Researcher: The target is the dimerisation/phosphoacceptor domain-containing protein of a Chryseolinea signal transduction histidine kinase: MLNTSQNEDYQKALNHLAFSISHRFRKPIATMLGLLELIRLDLLKEHEHAQAILDLRICLDELDRYTRELGCLIHREQIKVTGCGGSID

The starting nanobody is: QVQLQESGGGLVQAGGSLRLSCAASGRTDGIAQMGWFRKAPGKEREFVAAIQLAFGRIYYADSVKGRFAFSRDNAKNTVYLQMNSLKPEDTAVYYCVAFGAEYKDDRFKLLKEYWGQGTQVTVSS

How does it sit, numbering each chain sequentially?

Modeller: Structures and binding outcomes here are all computed, with nothing measured. The nanobody lies along a mostly helical surface. CDR1 and CDR3 cover the target's R26 to L38, CDR2 reaches across to its E48 to C59, and the framework meets the loop containing its L43 and K45.

Researcher: What does Y59W do? CDR2's Y59 rests against target L38, L44 and E48.

Modeller: Predicted binding is weaker, and the mutant has no reliable pose. The larger ring may not fit there.

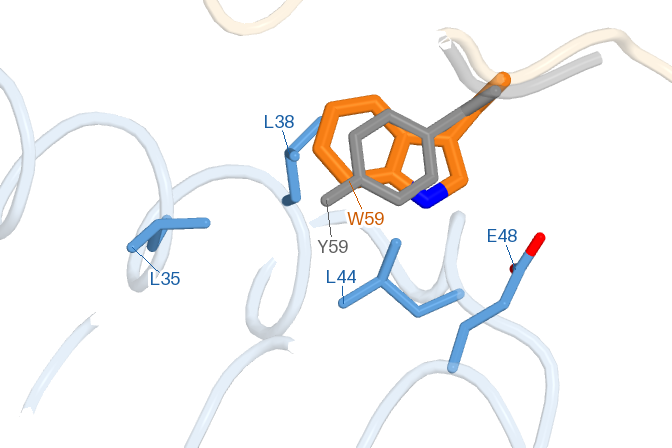
Y59W near target L38, L44 and E48, with the old side chain gray, the new one orange and target residues blue. The close-ups each come from a single predicted structure, whose polar contacts are dashed; the text counts only contacts that most of the models share.

Researcher: And A32V/K109L? CDR1's A32 touches target A30, while CDR3's K109 has no stable partner.

Modeller: Predicted affinity increases, making this the working design. V32 stays on target A30, and L109 meets target I29, A30 and L33, though the binder's F108 leaves target R26. Covering that nonpolar patch probably helps, but the substitutions' effects cannot be separated.

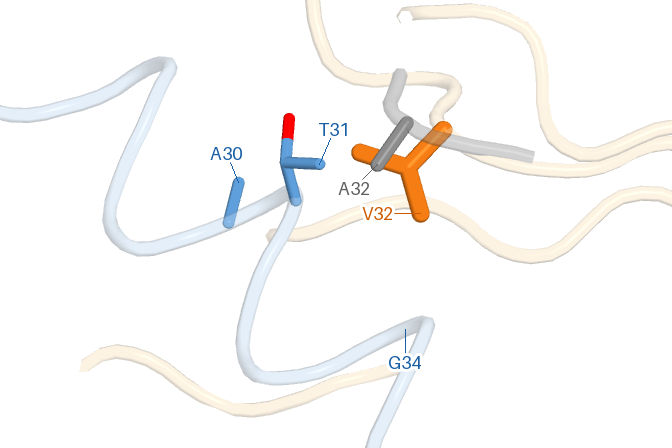
A32V beside target A30, T31 and G34.

Researcher: CDR3's F99 makes no consistent target contact. What about F99W?

Modeller: It is predicted to bind more tightly and is carried forward. Tryptophan reaches target L41, apparently bridging a gap that phenylalanine leaves open.

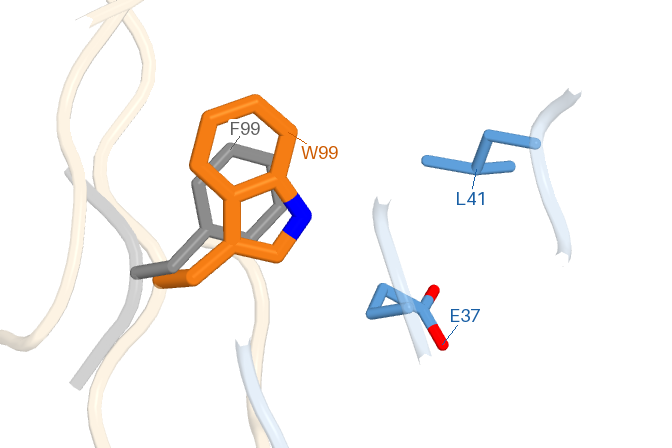
F99W with target E37 and L41.

Researcher: What about F55L/W99Y? CDR2's F55 lies against target T31, D55, I58 and C59, and W99 against target L41.

Modeller: Predicted affinity is much lower, so the working design stands. L55 keeps only target T31 and D55, and Y99 merely grazes target E37. Amid other shifts, the binder's D62 loses its salt bridge to target K45. Both smaller side chains give up hydrophobic contact, a likely cause.

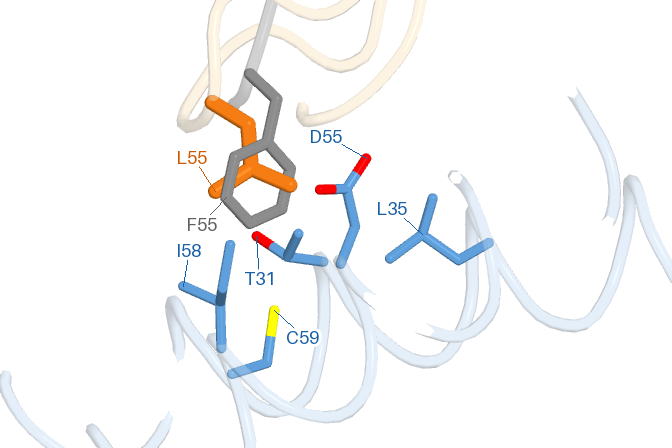
F55L among target T31, D55, I58 and C59.

Researcher: And Q33N/L111I? CDR1's Q33 hydrogen-bonds to the target's G34 backbone and touches its G34 and L38. CDR3's L111 meets target L33 and E37.

Modeller: The pair is predicted to boost binding and joins the working design. N33 preserves glutamine's contacts, I111 and V32 both gain target G34, and W99 adds target L38 and L43. A couple of contacts elsewhere go, but the nanobody may nestle closer to the helix, where glycine leaves room. Either substitution could be responsible.

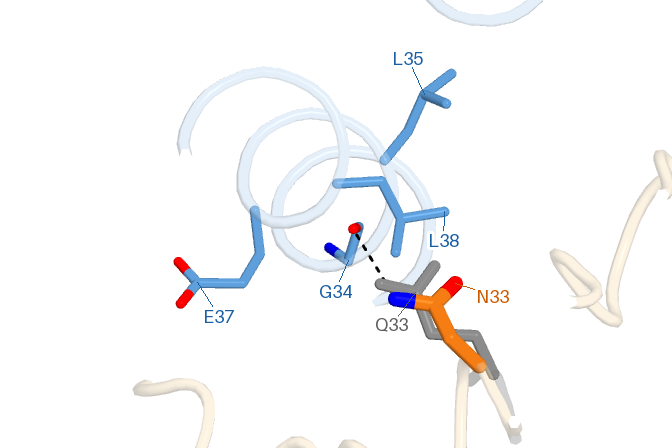
Q33N against target G34, L35 and L38.

Researcher: How does A54S/Y103F fare? CDR2's A54 touches target T31, and CDR3's Y103 touches target R26.

Modeller: Predicted affinity is essentially unchanged, and neither is kept. Both contacts persist, and S54 adds a hydrogen bond to target T31. That bond may do little more than replace one to water.

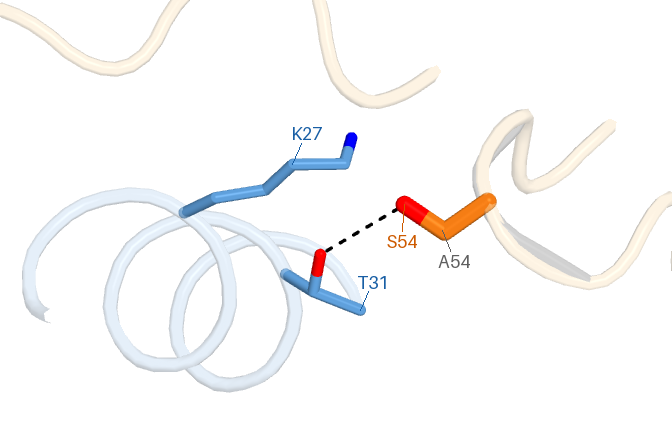
A54S near target K27 and T31.

Researcher: What about I58R/Y103S? The binder's I58, in CDR2, only brushes target E48, while Y103 leans on target R26.

Modeller: Predicted binding stays about level, so the working design remains. R58 hardly engages target E48 either, and S103 only skims target R26. The ring at 103 seems dispensable.

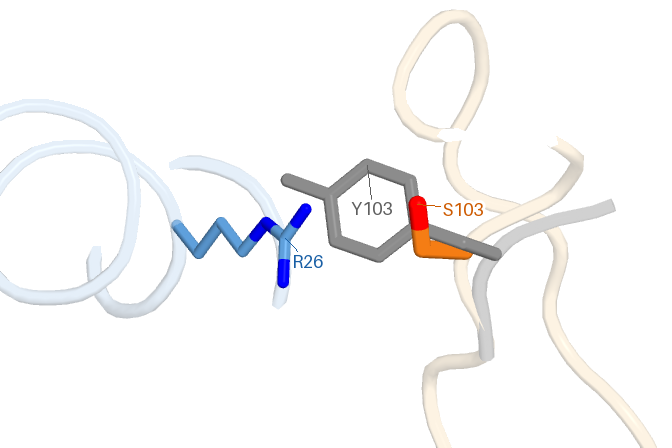
Y103S beside target R26.

Researcher: And R57K/I111T? CDR2's R57 touches target Q51 and forms a salt bridge with target D55. I111 covers target L33, G34 and E37.

Modeller: This mutant is predicted to bind more weakly and is set aside. K57 retains target Q51 without the salt bridge, and T111 retains only target E37. Either the lost charge pair or the reduced nonpolar cover could account for it.

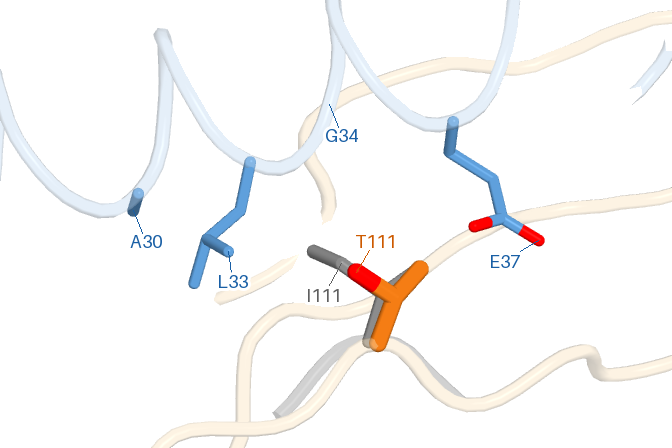
I111T with target L33, G34 and E37.

Researcher: Suppose R57K comes with Y59L, changing the contacts with target Q51 and D55 and with target L38, L44 and E48?

Modeller: Predicted affinity decreases, and the pair is dropped. K57 scarcely reaches its partners. L59 meets target L43 and L44 but leaves L38 and E48, while W99 slips off target L38 and L43. Leucine may be too short to span tyrosine's site, though lysine could share the cost.

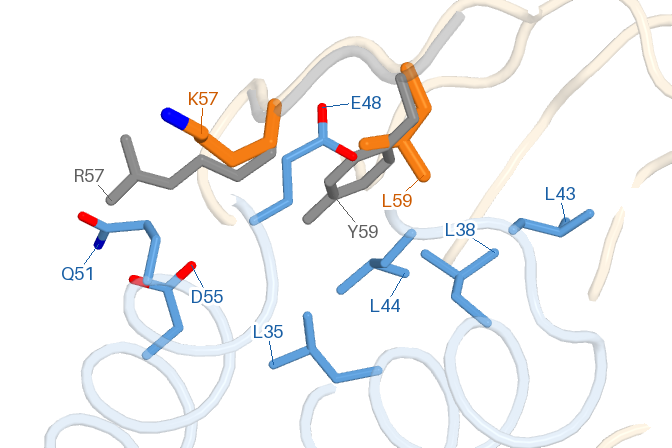
R57K/Y59L among target L38, L43, L44, E48, Q51 and D55.

Researcher: What of Q52R/Y59A? CDR2's Q52 and Y59 both touch target L38, with Y59 also on target L44 and E48.

Modeller: It is predicted to diminish binding greatly and is not kept. No dependable pose emerges, so I can only suggest that removing the ring and putting a charge beside leucine both suit this patch poorly.

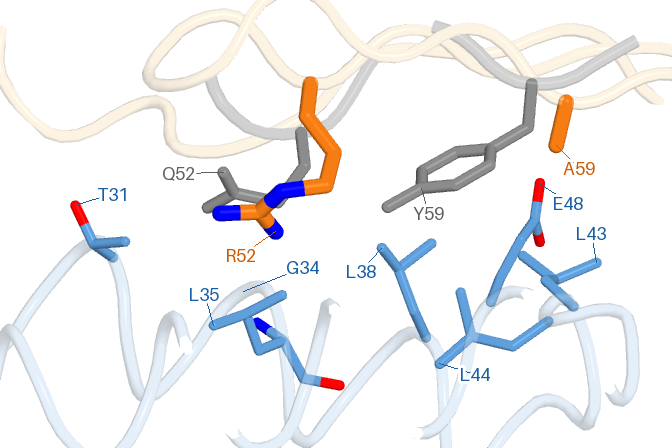
Q52R/Y59A near target L35, L38, L44 and E48.

Researcher: And N33W, where asparagine touches target G34 and L38 and bonds to the glycine's backbone?

Modeller: Predicted binding is far weaker, so N33 stays. W33 touches the same residues without the hydrogen bond, while V32 loses target G34 and W99 loses target L38. The bulky ring probably props the surfaces apart.

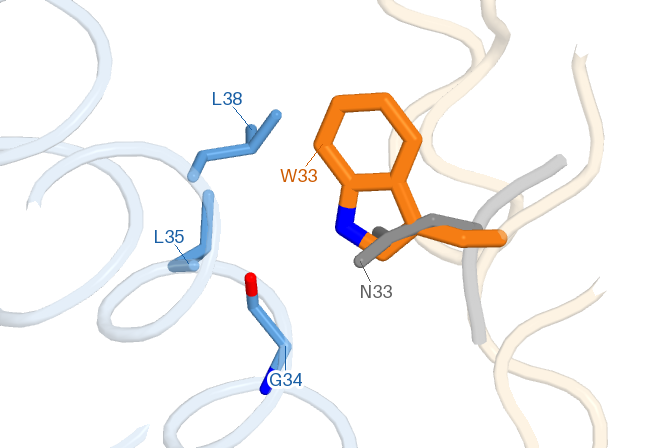
N33W against target G34, L35 and L38.

Researcher: What does F55L do alone, given the ring's contacts with target T31, D55, I58 and C59?

Modeller: Predicted affinity is lower, and F55 is retained. Leucine again misses target I58 and C59. With only one substitution, this points more directly to the value of the ring's reach.

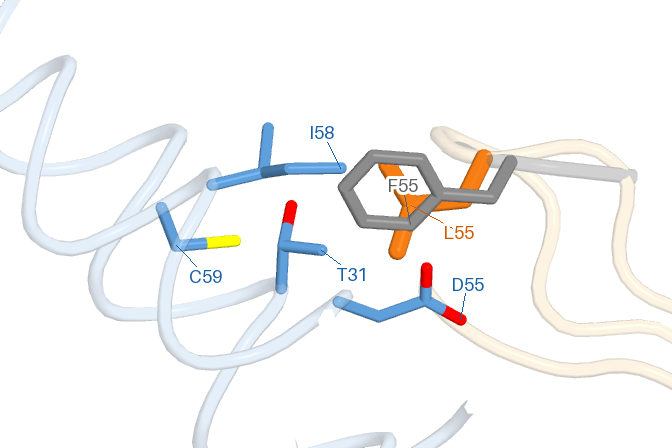
F55L with target T31, D55, I58 and C59.

Researcher: How about R57M/I111D? R57 pairs with target D55 and touches Q51, and I111 sits on target L33, G34 and E37.

Modeller: The mutant is predicted to bind much more weakly and is discarded. M57 keeps target Q51 but cannot form a salt bridge, and D111 has no lasting contact. Aspartate is plausibly unwelcome between a leucine and the like-charged target E37, although both changes may matter.

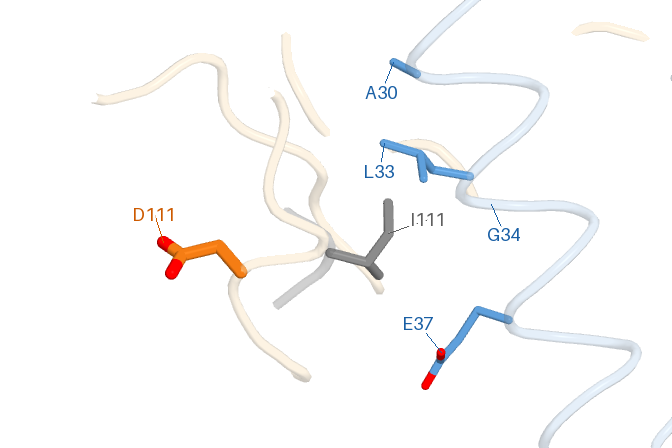
I111D near target L33, G34 and E37.

Researcher: And Y103V/L109I? Y103 contacts target R26, and L109 contacts target I29, A30 and L33.

Modeller: Predicted affinity hardly moves, and the working design holds. V103 still touches target R26, while I109 trades target A30 for R26. Either leucine or isoleucine seems able to cover this patch.

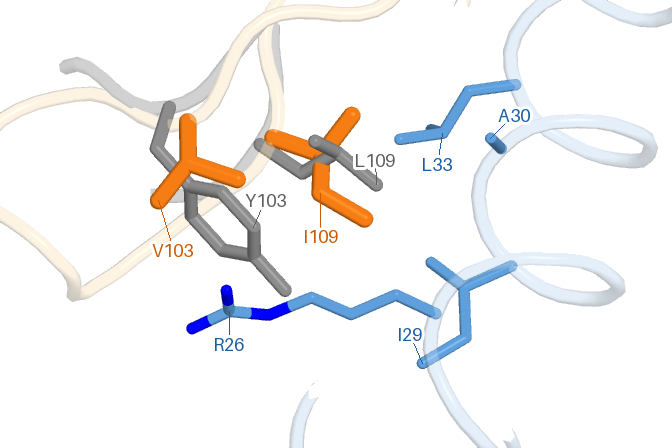
Y103V/L109I beside target R26, I29, A30 and L33.

Researcher: What about F55Y/R57K? F55 touches target T31, D55, I58 and C59, and R57 touches target Q51 and pairs with D55.

Modeller: Predicted affinity decreases sharply, so neither is adopted. K57 keeps the salt bridge this time, Y55 loses target T31, and Q52 and W99 both leave target L38. The added hydroxyl may be awkward to bury, but the contacts do not fully explain so large a drop.

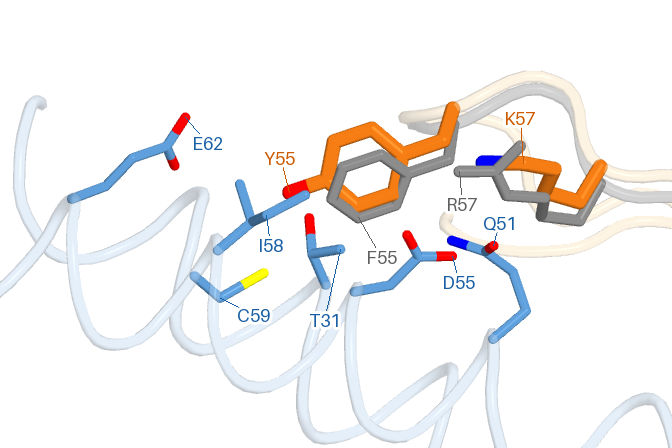
F55Y/R57K among target T31, Q51, D55, I58 and C59.

Researcher: And V32K/Y59E? V32 sits on target A30 and G34, and Y59 on target L38, L44 and E48.

Modeller: Predicted binding is much weaker, with no trustworthy pose, and the pair is left out. Both substitutions would bring charge to nonpolar surfaces, and E59 might also be repelled by target E48.

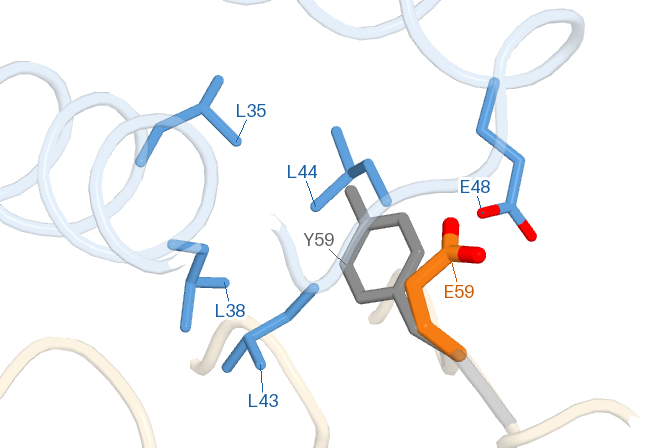
Y59E laid onto the earlier design's pose, near target L38, L44 and E48.

Researcher: What does R57I/Y103D do? R57 engages target Q51 and D55, and Y103 rests on target R26.

Modeller: It is predicted to diminish binding and is not carried forward. D103 gains a salt bridge with target R26, but I57 only grazes target D55. Since other changes at 103 appear neutral, losing arginine is the likelier cause.

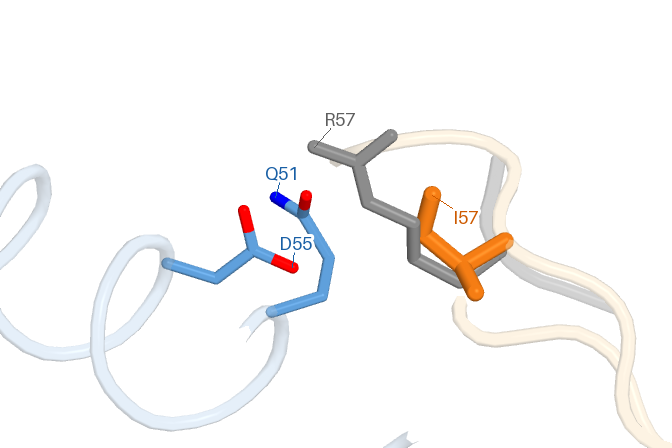
R57I with target Q51 and D55.

Researcher: Which design is best overall?

Modeller: The one carrying A32V/Q33N/F99W/K109L/L111I, with a confidently modelled interface and much higher predicted affinity than the start. Its sequence is: QVQLQESGGGLVQAGGSLRLSCAASGRTDGIVNMGWFRKAPGKEREFVAAIQLAFGRIYYADSVKGRFAFSRDNAKNTVYLQMNSLKPEDTAVYYCVAWGAEYKDDRFLLIKEYWGQGTQVTVSS

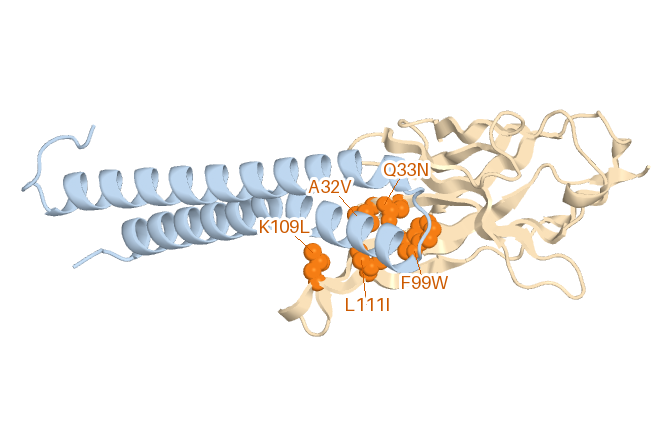
The final complex, with the target pale blue, the binder pale orange and side chains that differ from the start as orange spheres.

Researcher: So what does this target want from a binder?

Modeller: The predictions favor broad hydrophobic cover. That means tryptophan at binder position 99 for target L38, L41 and L43, leucine or isoleucine at 109 for target I29 and L33, and compact nonpolar residues at 32 and 111 around target G34. Position 33 suits a modest amide that bonds to the target backbone.

In CDR2, they favor phenylalanine at 55 reaching target I58 and C59, tyrosine at 59 spanning target L38, L44 and E48, and arginine at 57 facing target D55, although arginine is never replaced alone. Binder positions 54, 58 and 103 look tolerant, and the new polar bonds at 54 and 103 bring no evident gain. The predictions argue against extra bulk at 33 or 59, smaller side chains at 55 or 59, and charges pushed into the nonpolar patches.